The target is the protein component of ribonuclease P from Spirochaetaceae, possibly just one domain of it. The site is a mostly helical face, where exposed hydrophobic side chains lie among charged ones, bordered by a strand and loops.

Target sequence: MRKNLTKAEILRSKPEISIVFSSKVVYRTQGLHLRIVENDLGWSRVLFTTPRMFRGAVARNRARRHVREVYRLIKGQLRGHYDMAFVLYPGLYEFSDRFLQVETLLRRAEAIPQS

Starting nanobody: QVQLQESGGGLVMTGGSLRLSCAVSGRTFSIYLMAWFRQAPGKEREFVSGMRWNGSATYSADSVKDRFTISRDKTKNTVYLQMNSLKPEDTAVYYCAALVRRSSPDGDGARGIFYWGQGTQVTVSS

Here is the predicted structure of the unmutated complex.
């Protein structure tokens, strides 16, 4: 059984979520968008959400599960402490696609080591 | 396009070590990331450890983070998984996998595919 993110690692309060979504910089790739801001907490927080147009509870849950799993694999490489919102779009993406989506956006945001 | 051949699996006692090898051939310049996955009976295949092909980052599942190390021999195009302090719950078929980027219709490169090896059995006994 895989370990979940701790409660402290989940971005959940409306004011804090609003701050992240107010960022003018959005990192985008097909299937995934990222908003990311530095925080001063000493650890990172993350939200995984789907837009209203993403139909189907099973498909949404699968997408969230894959992206959350990928994030858990990559988070040890974060170079700083961030509040992050991932917006997951539909597109019949497999785990391999979600891995590339998350890793690419975090690289472009300079949040993990560059190539 | 990419061919993968695992070796080094076997039976080992709890607390023991094994080193898995994965020989990589074909269009190796297209590889973005190499990874090891494992699958125990009745469970989903799970990511164990991975590394960018150029070595600039490595990733590990929490359950193996301090016990398993992924590495690559650039001269032989061989990827290794050094498994230390093995536990019975590490018993699984281990698969080498290569993540290759694919062109997408909009050209952003967000699609990928894993090429898979045949798997090698690792059994950890008490």
């Amino acid at each position: 059984m895989r370990k979940n993110l701790t409660k402290a690692e989940i971005l959940r309060s409306k004011p804090e979520i609003s701050i992240v979504f107010s960022s003018k910089v959005v990192y985008r790739t097909q299937g995934l968008h990222l908003r990311i801001v530095e925080n001063d907490l000493g650890w990172s927080r993350v939200l995984f959400t789907t837009p209203r147009m993403f139909r189907g509870a099973v498909a949404r849950n699968r997408a969230r599960r894959h992206v959350r799993e990928v994030y858990r694999l990559i988070k040890g490489q974060l170079r700083g402490h961030y509040d992050m919102a991932f917006v997951l779009y539909p597109g019949l993406y497999e785990f391999s696609d979600r891995f590339l989506q998350v890793e690419t956006l975090l690289r472009r945001a300079e949040a993990i080591p560059q190539s | 396009q990419v061919q993968l051949q695992e070796s080094g699996g076997g039976l080992v006692m709890t607390g023991g070590s094994l080193r898995l090898s994965c020989a990589v051939s074909g269009r190796t310049f297209s590889i973005y990331l190499m990874a090891w996955f494992r699958q125990a009976p009745g469970k989903e295949r799970e990511f164990v450890s991975g590394m960018r092909w150029n070595g600039s980052a490595t990733y590990s599942a929490d359950s193996v983070k301090d016990r398993f190390t992924i590495s690559r021999d650039k001269t032989k195009n061989t990827v290794y998984l050094q498994m230390n302090s093995l536990k019975p719950e590490d018993t699984a078929v281990y698969y080498c996998a290569a993540l290759v980027r694919r062109s997408s219709p909009d050209g952003d490169g967000a699609r990928g595919i894993f090429y898979w090896g045949q798997g090698t059995q690792v059994t950890v006994s008490s």

All structures and outcomes here are computed by a structure prediction model, not measured. Numbering runs sequentially along each chain, without an antibody scheme, and every replacement is in the nanobody.

The first variant is Tyr59Gln, in CDR2. Tyr59 packs against the target's Leu73, Ile74, Gln77, Phe99 and Glu103, and hydrogen-bonds to Glu103. The variant is predicted to bind far worse than the starting design. No reliable pose emerges; glutamine can hydrogen-bond, but probably cannot cover this hydrophobic patch as the ring does.

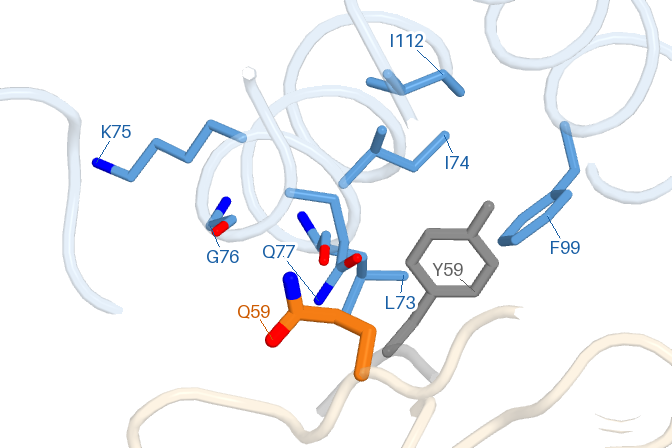
Tyr59Gln overlaid on the earlier pose near target Leu73, Ile74 and Phe99, with the old side chain gray, the new one orange and target residues blue. Each close-up shows one of several predicted models, with close polar atoms joined by dashes; only those that persist from model to model count as bonds in the text.

Tyr59Trp puts a larger ring against the same patch. My read is probably a large loss in predicted affinity. Again the complex is uncertain, suggesting that aromatic character is not enough and that tyrosine's shape or hydroxyl matters.

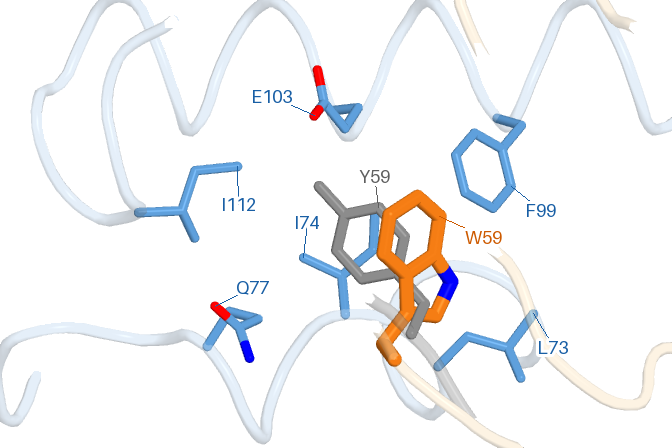
Tyr59Trp overlaid on the earlier pose, with target Leu73, Ile74, Phe99 and Glu103.

Next is Arg52Gly+Tyr59Trp+Leu99Ile+Asp108Asn. Besides Tyr59's contacts, this involves Arg52's salt bridge to target Glu103, Leu99's packing on target Leu100, and Asp108's hydrogen bonds to target Thr29 and Gln30. The prediction flags a possible large affinity loss, with no dependable pose. Tryptophan alone is already costly, so the other replacements cannot be judged.

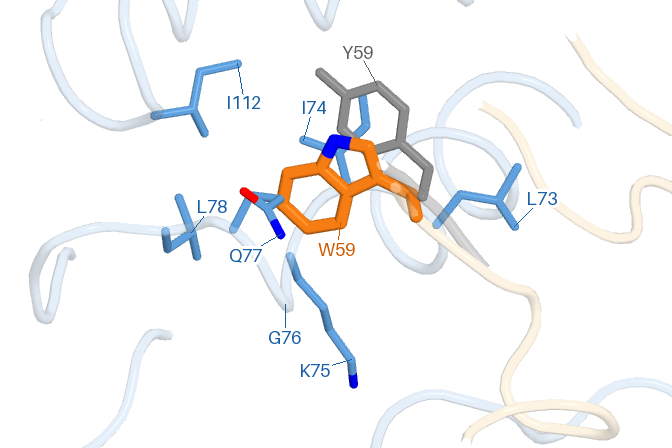
Tyr59Trp from this variant, overlaid on the earlier pose beside target Leu73, Ile74 and Gln77.

Ala110Val changes a CDR3 residue resting on the target's Thr29 and Gln30. Against the starting design, the predicted outcome is a gain, and Val110 is carried forward. The valine packs on target Leu100 and Gln101 instead, so its extra methyl groups probably supply useful nonpolar contact with the helix.

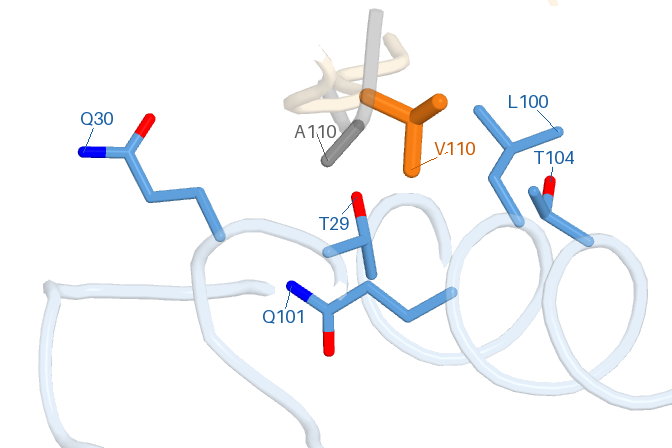
Ala110Val with target Thr29, Gln30, Leu100, Gln101 and Thr104.

In Tyr59Pro, the tyrosine being replaced now touches target Ile74 and Phe99 and still hydrogen-bonds to Glu103. The modelled interface binds far worse than that of the best design so far, and the nanobody cannot be placed with confidence. Proline may distort the backbone, but the simplest explanation for all three substitutes is that tyrosine fits this patch particularly well.

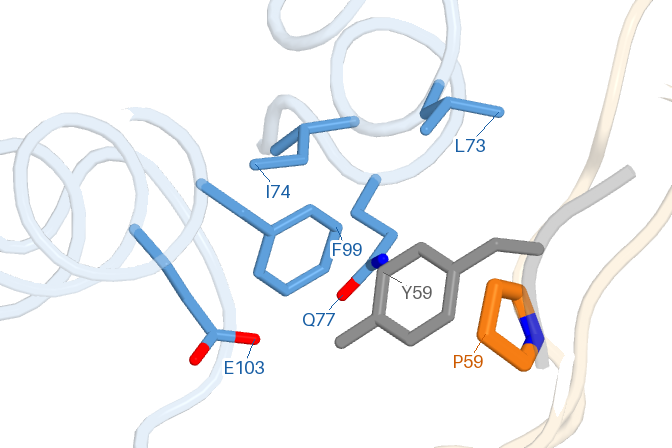
Tyr59Pro overlaid on the earlier pose, with target Leu73, Ile74, Phe99 and Glu103.

Thr58Tyr alters the neighboring residue, whose backbone hydrogen-bonds to target Gln77. I read the prediction as probably no real difference in affinity, and Thr58 stays. Tyrosine keeps that bond, as one might expect of a main-chain contact.

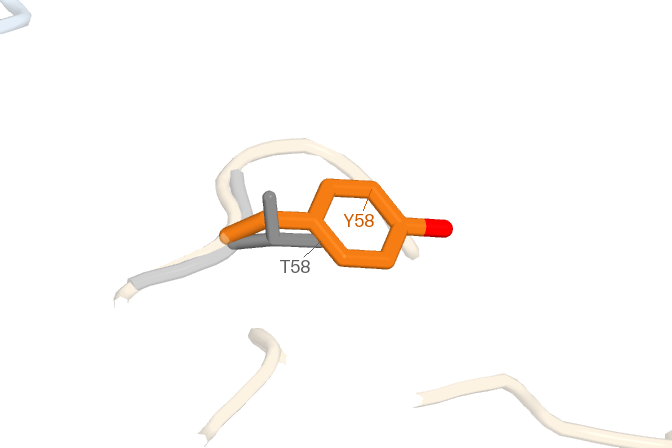
Thr58Tyr, with no target residue near enough to draw.

Gly107Pro replaces a CDR3 glycine that has no steady contact with the target. The flag here is a possible gain in computed affinity, and Pro107 joins the best design so far. Proline makes no steady contact either, but the nanobody's Phe47 picks up target Phe99 and its Tyr59 regains target Leu73. A stiffer loop may help seat the whole binding face.

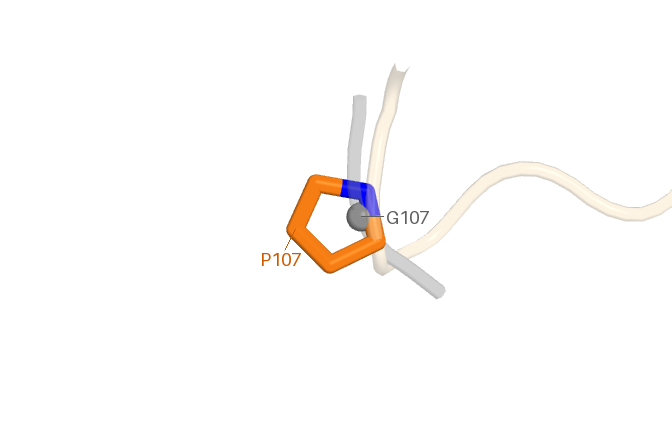
Gly107Pro, with no target residue within drawing distance.

Tyr32Asn+Leu33Phe+Thr58Ser+Gly109Gln spans all three CDRs. Tyr32 packs on target Leu100 and hydrogen-bonds to Glu103, Leu33 touches target Phe99, Thr58 bonds to target Gln77, and Gly109 has no regular partner. Relative to the best design so far, the predicted result is a large loss. Phe33 still reaches target Phe99 and Gln109 meets target Gln30, but Asn32 loses its contacts and Ser58 only grazes target Gln77. I suspect the missing ring at 32, though no variant isolates it.

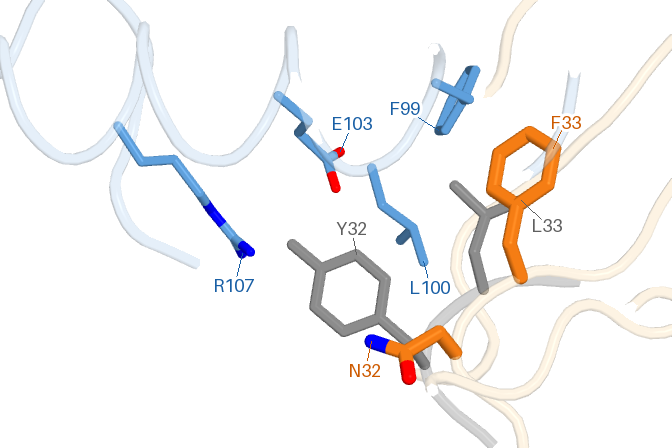
Tyr32Asn and Leu33Phe with target Phe99, Leu100, Glu103 and Arg107.

Tyr32His+Arg52Leu+Arg101Lys+Gly109Asp starts from the same Tyr32 contacts and unengaged Gly109. Arg52 pairs with target Glu103 and Arg101 packs on target Leu100, but both lie near the target's like-charged Arg107. This variant is predicted to bind better, and all four replacements are carried forward.

His32 preserves tyrosine's packing and hydrogen bond, Lys101 still touches target Leu100, and Asp109 meets target Gln30. Leu52 gives up the salt bridge and makes only glancing contact, and Tyr59 loses its bond to target Glu103. Neither 52 nor 101 now puts a positive charge close to target Arg107. Reduced repulsion is a plausible reason for the gain, but the credit belongs to the set.

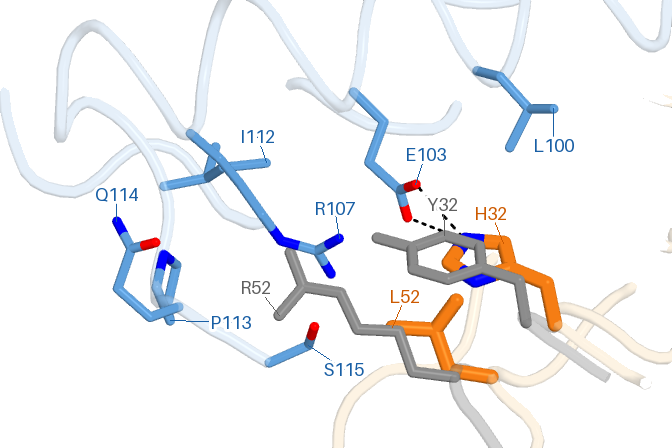
Arg52Leu and Tyr32His with target Leu100, Glu103, Arg107 and Pro113.

Pro107Ala+Asp108Ile+Arg111Leu+Gly112Lys reworks CDR3. Pro107's backbone now hydrogen-bonds to target Arg108, with which the nanobody's Asp108 forms a salt bridge. Arg111 lies against target Tyr93 and Asp97, and Gly112's backbone bonds to target Ser96 and Asp97. My reading is probably a steep drop in predicted affinity. There is no trustworthy pose to inspect, but removing two charges that complement the target and crowding a glycine position could both contribute.

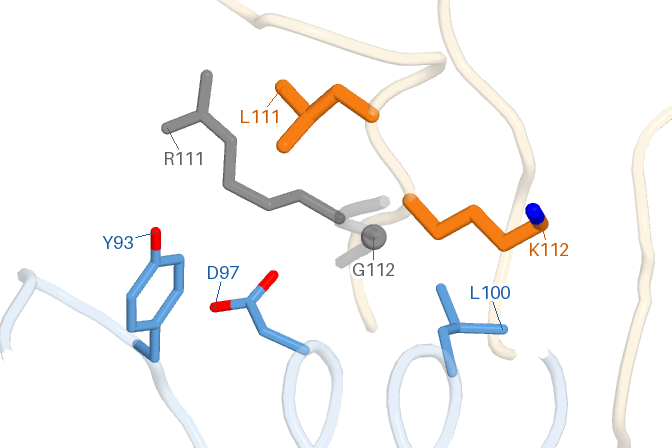
Gly112Lys and Arg111Leu overlaid on the earlier pose, with target Tyr93, Asp97 and Leu100.

Leu99Asn+Lys101Arg+Val110Pro+Arg111Glu changes three residues that pack on target Leu100, plus the arginine beside target Asp97. Leu99 also touches the target's Ser96 and Phe99, and Val110 its Thr29 and Thr104. The prediction points to a possible large affinity loss, without a settled pose. A polar amide on the hydrophobic patch and an acid beside target Asp97 are reasonable suspects, though their effects cannot be separated.

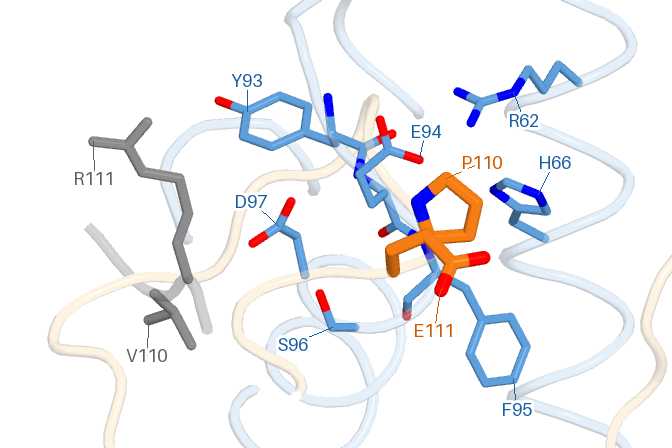
Val110Pro and Arg111Glu overlaid on the earlier pose, with target Tyr93, Phe95, Ser96 and Asp97.

Asp108Glu lengthens the acid that pairs with target Arg108, packs on Thr29 and shares a backbone hydrogen bond with Gln30. Compared with the best design so far, the computed outcome is a wash, and Asp108 remains. Glutamate keeps the backbone bond and Thr29 contact and reaches target Arg28, but loses the salt bridge. The changes may offset each other, or that bridge may contribute little.

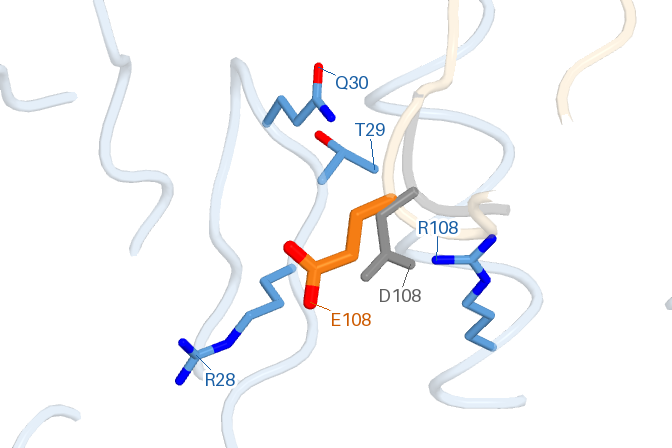
Asp108Glu with target Arg28, Thr29, Gln30 and Arg108.

Asn54Asp changes a CDR2 residue that just brushes Ser115, at the end of the target chain. The interface is predicted to bind no differently, and the replacement is not kept. Aspartate is equally peripheral, so its charge probably has little to act on.

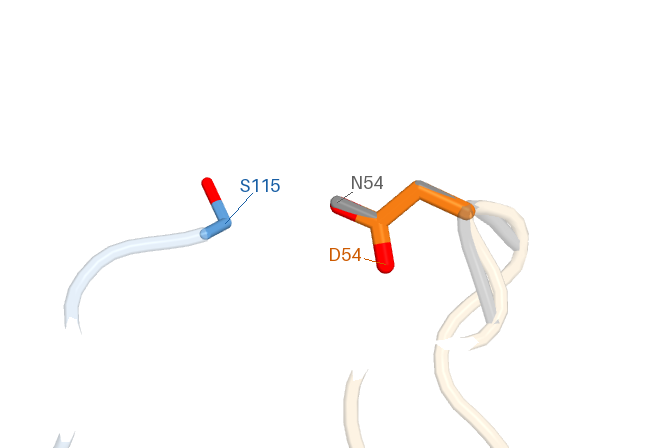
Asn54Asp with target Ser115.

Asn54Asp+Pro105Ser+Asp109Asn+Ile113Glu combines that replacement with three in CDR3. Pro105 has no steady partner, Asp109 packs on target Gln30, and Ile113 skims target Ser96. I see probably no real difference in predicted affinity, and the best design so far stands. Asp54 now hydrogen-bonds to target Ser115 and Asn109 keeps the Gln30 contact, while Ser105 and Glu113 stay largely uninvolved. These edge positions seem tolerant, and the charge at 109 appears dispensable in this combination.

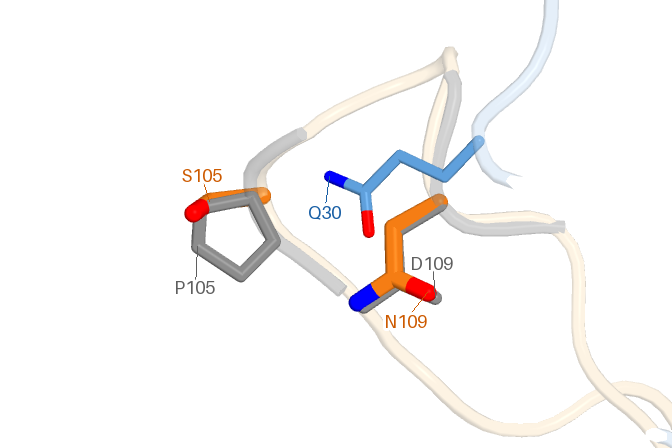
Asp109Asn and Pro105Ser with target Gln30.

In Leu33Asp+Leu52Ser+Asn54Ser+Leu99Tyr, Leu33 and Leu99 both start out against target Phe99, with Leu99 also on Ser96 and Leu100. Leu52 and Asn54 scarcely reach the target. The flag is a possible large loss of modelled affinity, and no convincing pose is found. A charge at 33 and extra bulk at 99 may disrupt the hydrophobic center, though neither is tested alone.

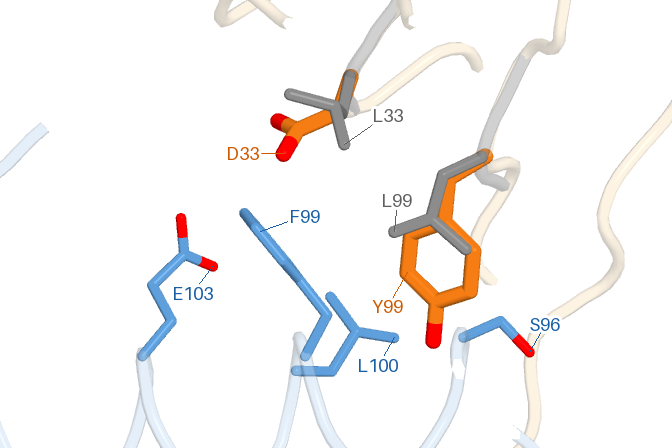
Leu99Tyr and Leu33Asp overlaid on the earlier pose, with target Ser96, Phe99, Leu100 and Glu103.

The best design overall is Tyr32His+Arg52Leu+Arg101Lys+Gly107Pro+Gly109Asp+Ala110Val. It is predicted to bind far better than the start, with a confidently modelled interface.

Final nanobody: QVQLQESGGGLVMTGGSLRLSCAVSGRTFSIHLMAWFRQAPGKEREFVSGMLWNGSATYSADSVKDRFTISRDKTKNTVYLQMNSLKPEDTAVYYCAALVKRSSPDPDDVRGIFYWGQGTQVTVSS

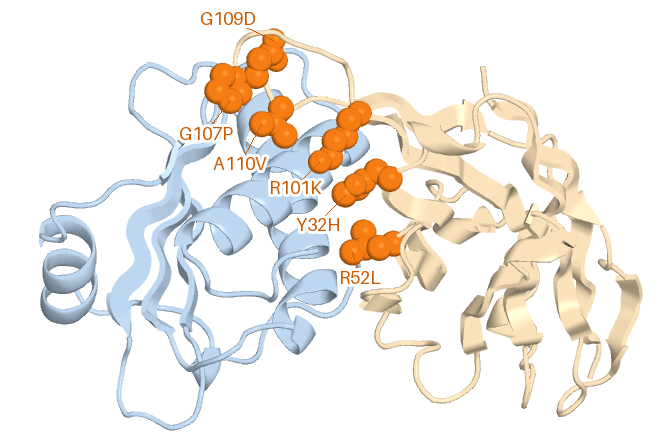
The final complex, with the target pale blue, the nanobody pale orange and side chains that differ from the start as orange spheres.

The predictions favor a binder that covers the target's Leu73, Ile74, Phe95, Phe99 and Leu100 with well-fitted hydrophobic side chains. On the nanobody, that means tyrosine at 59 and valine at 110, supported by Leu33, Leu99, Phe114 and the framework's Phe37 and Phe47. Position 32 appears to suit a ring that can also hydrogen-bond to target Glu103. In CDR3, proline is favored at 107, and the best design retains an acid at 108, Arg111 beside target Asp97, and Gly112 for backbone bonds. Positions 54 and 58 look more forgiving.

The clearest thing to avoid is replacing Tyr59. More tentatively, since the evidence comes from combined replacements, the predictions argue against polar residues at 33 and 99, an acid at 111, and positive charge close to target Arg107.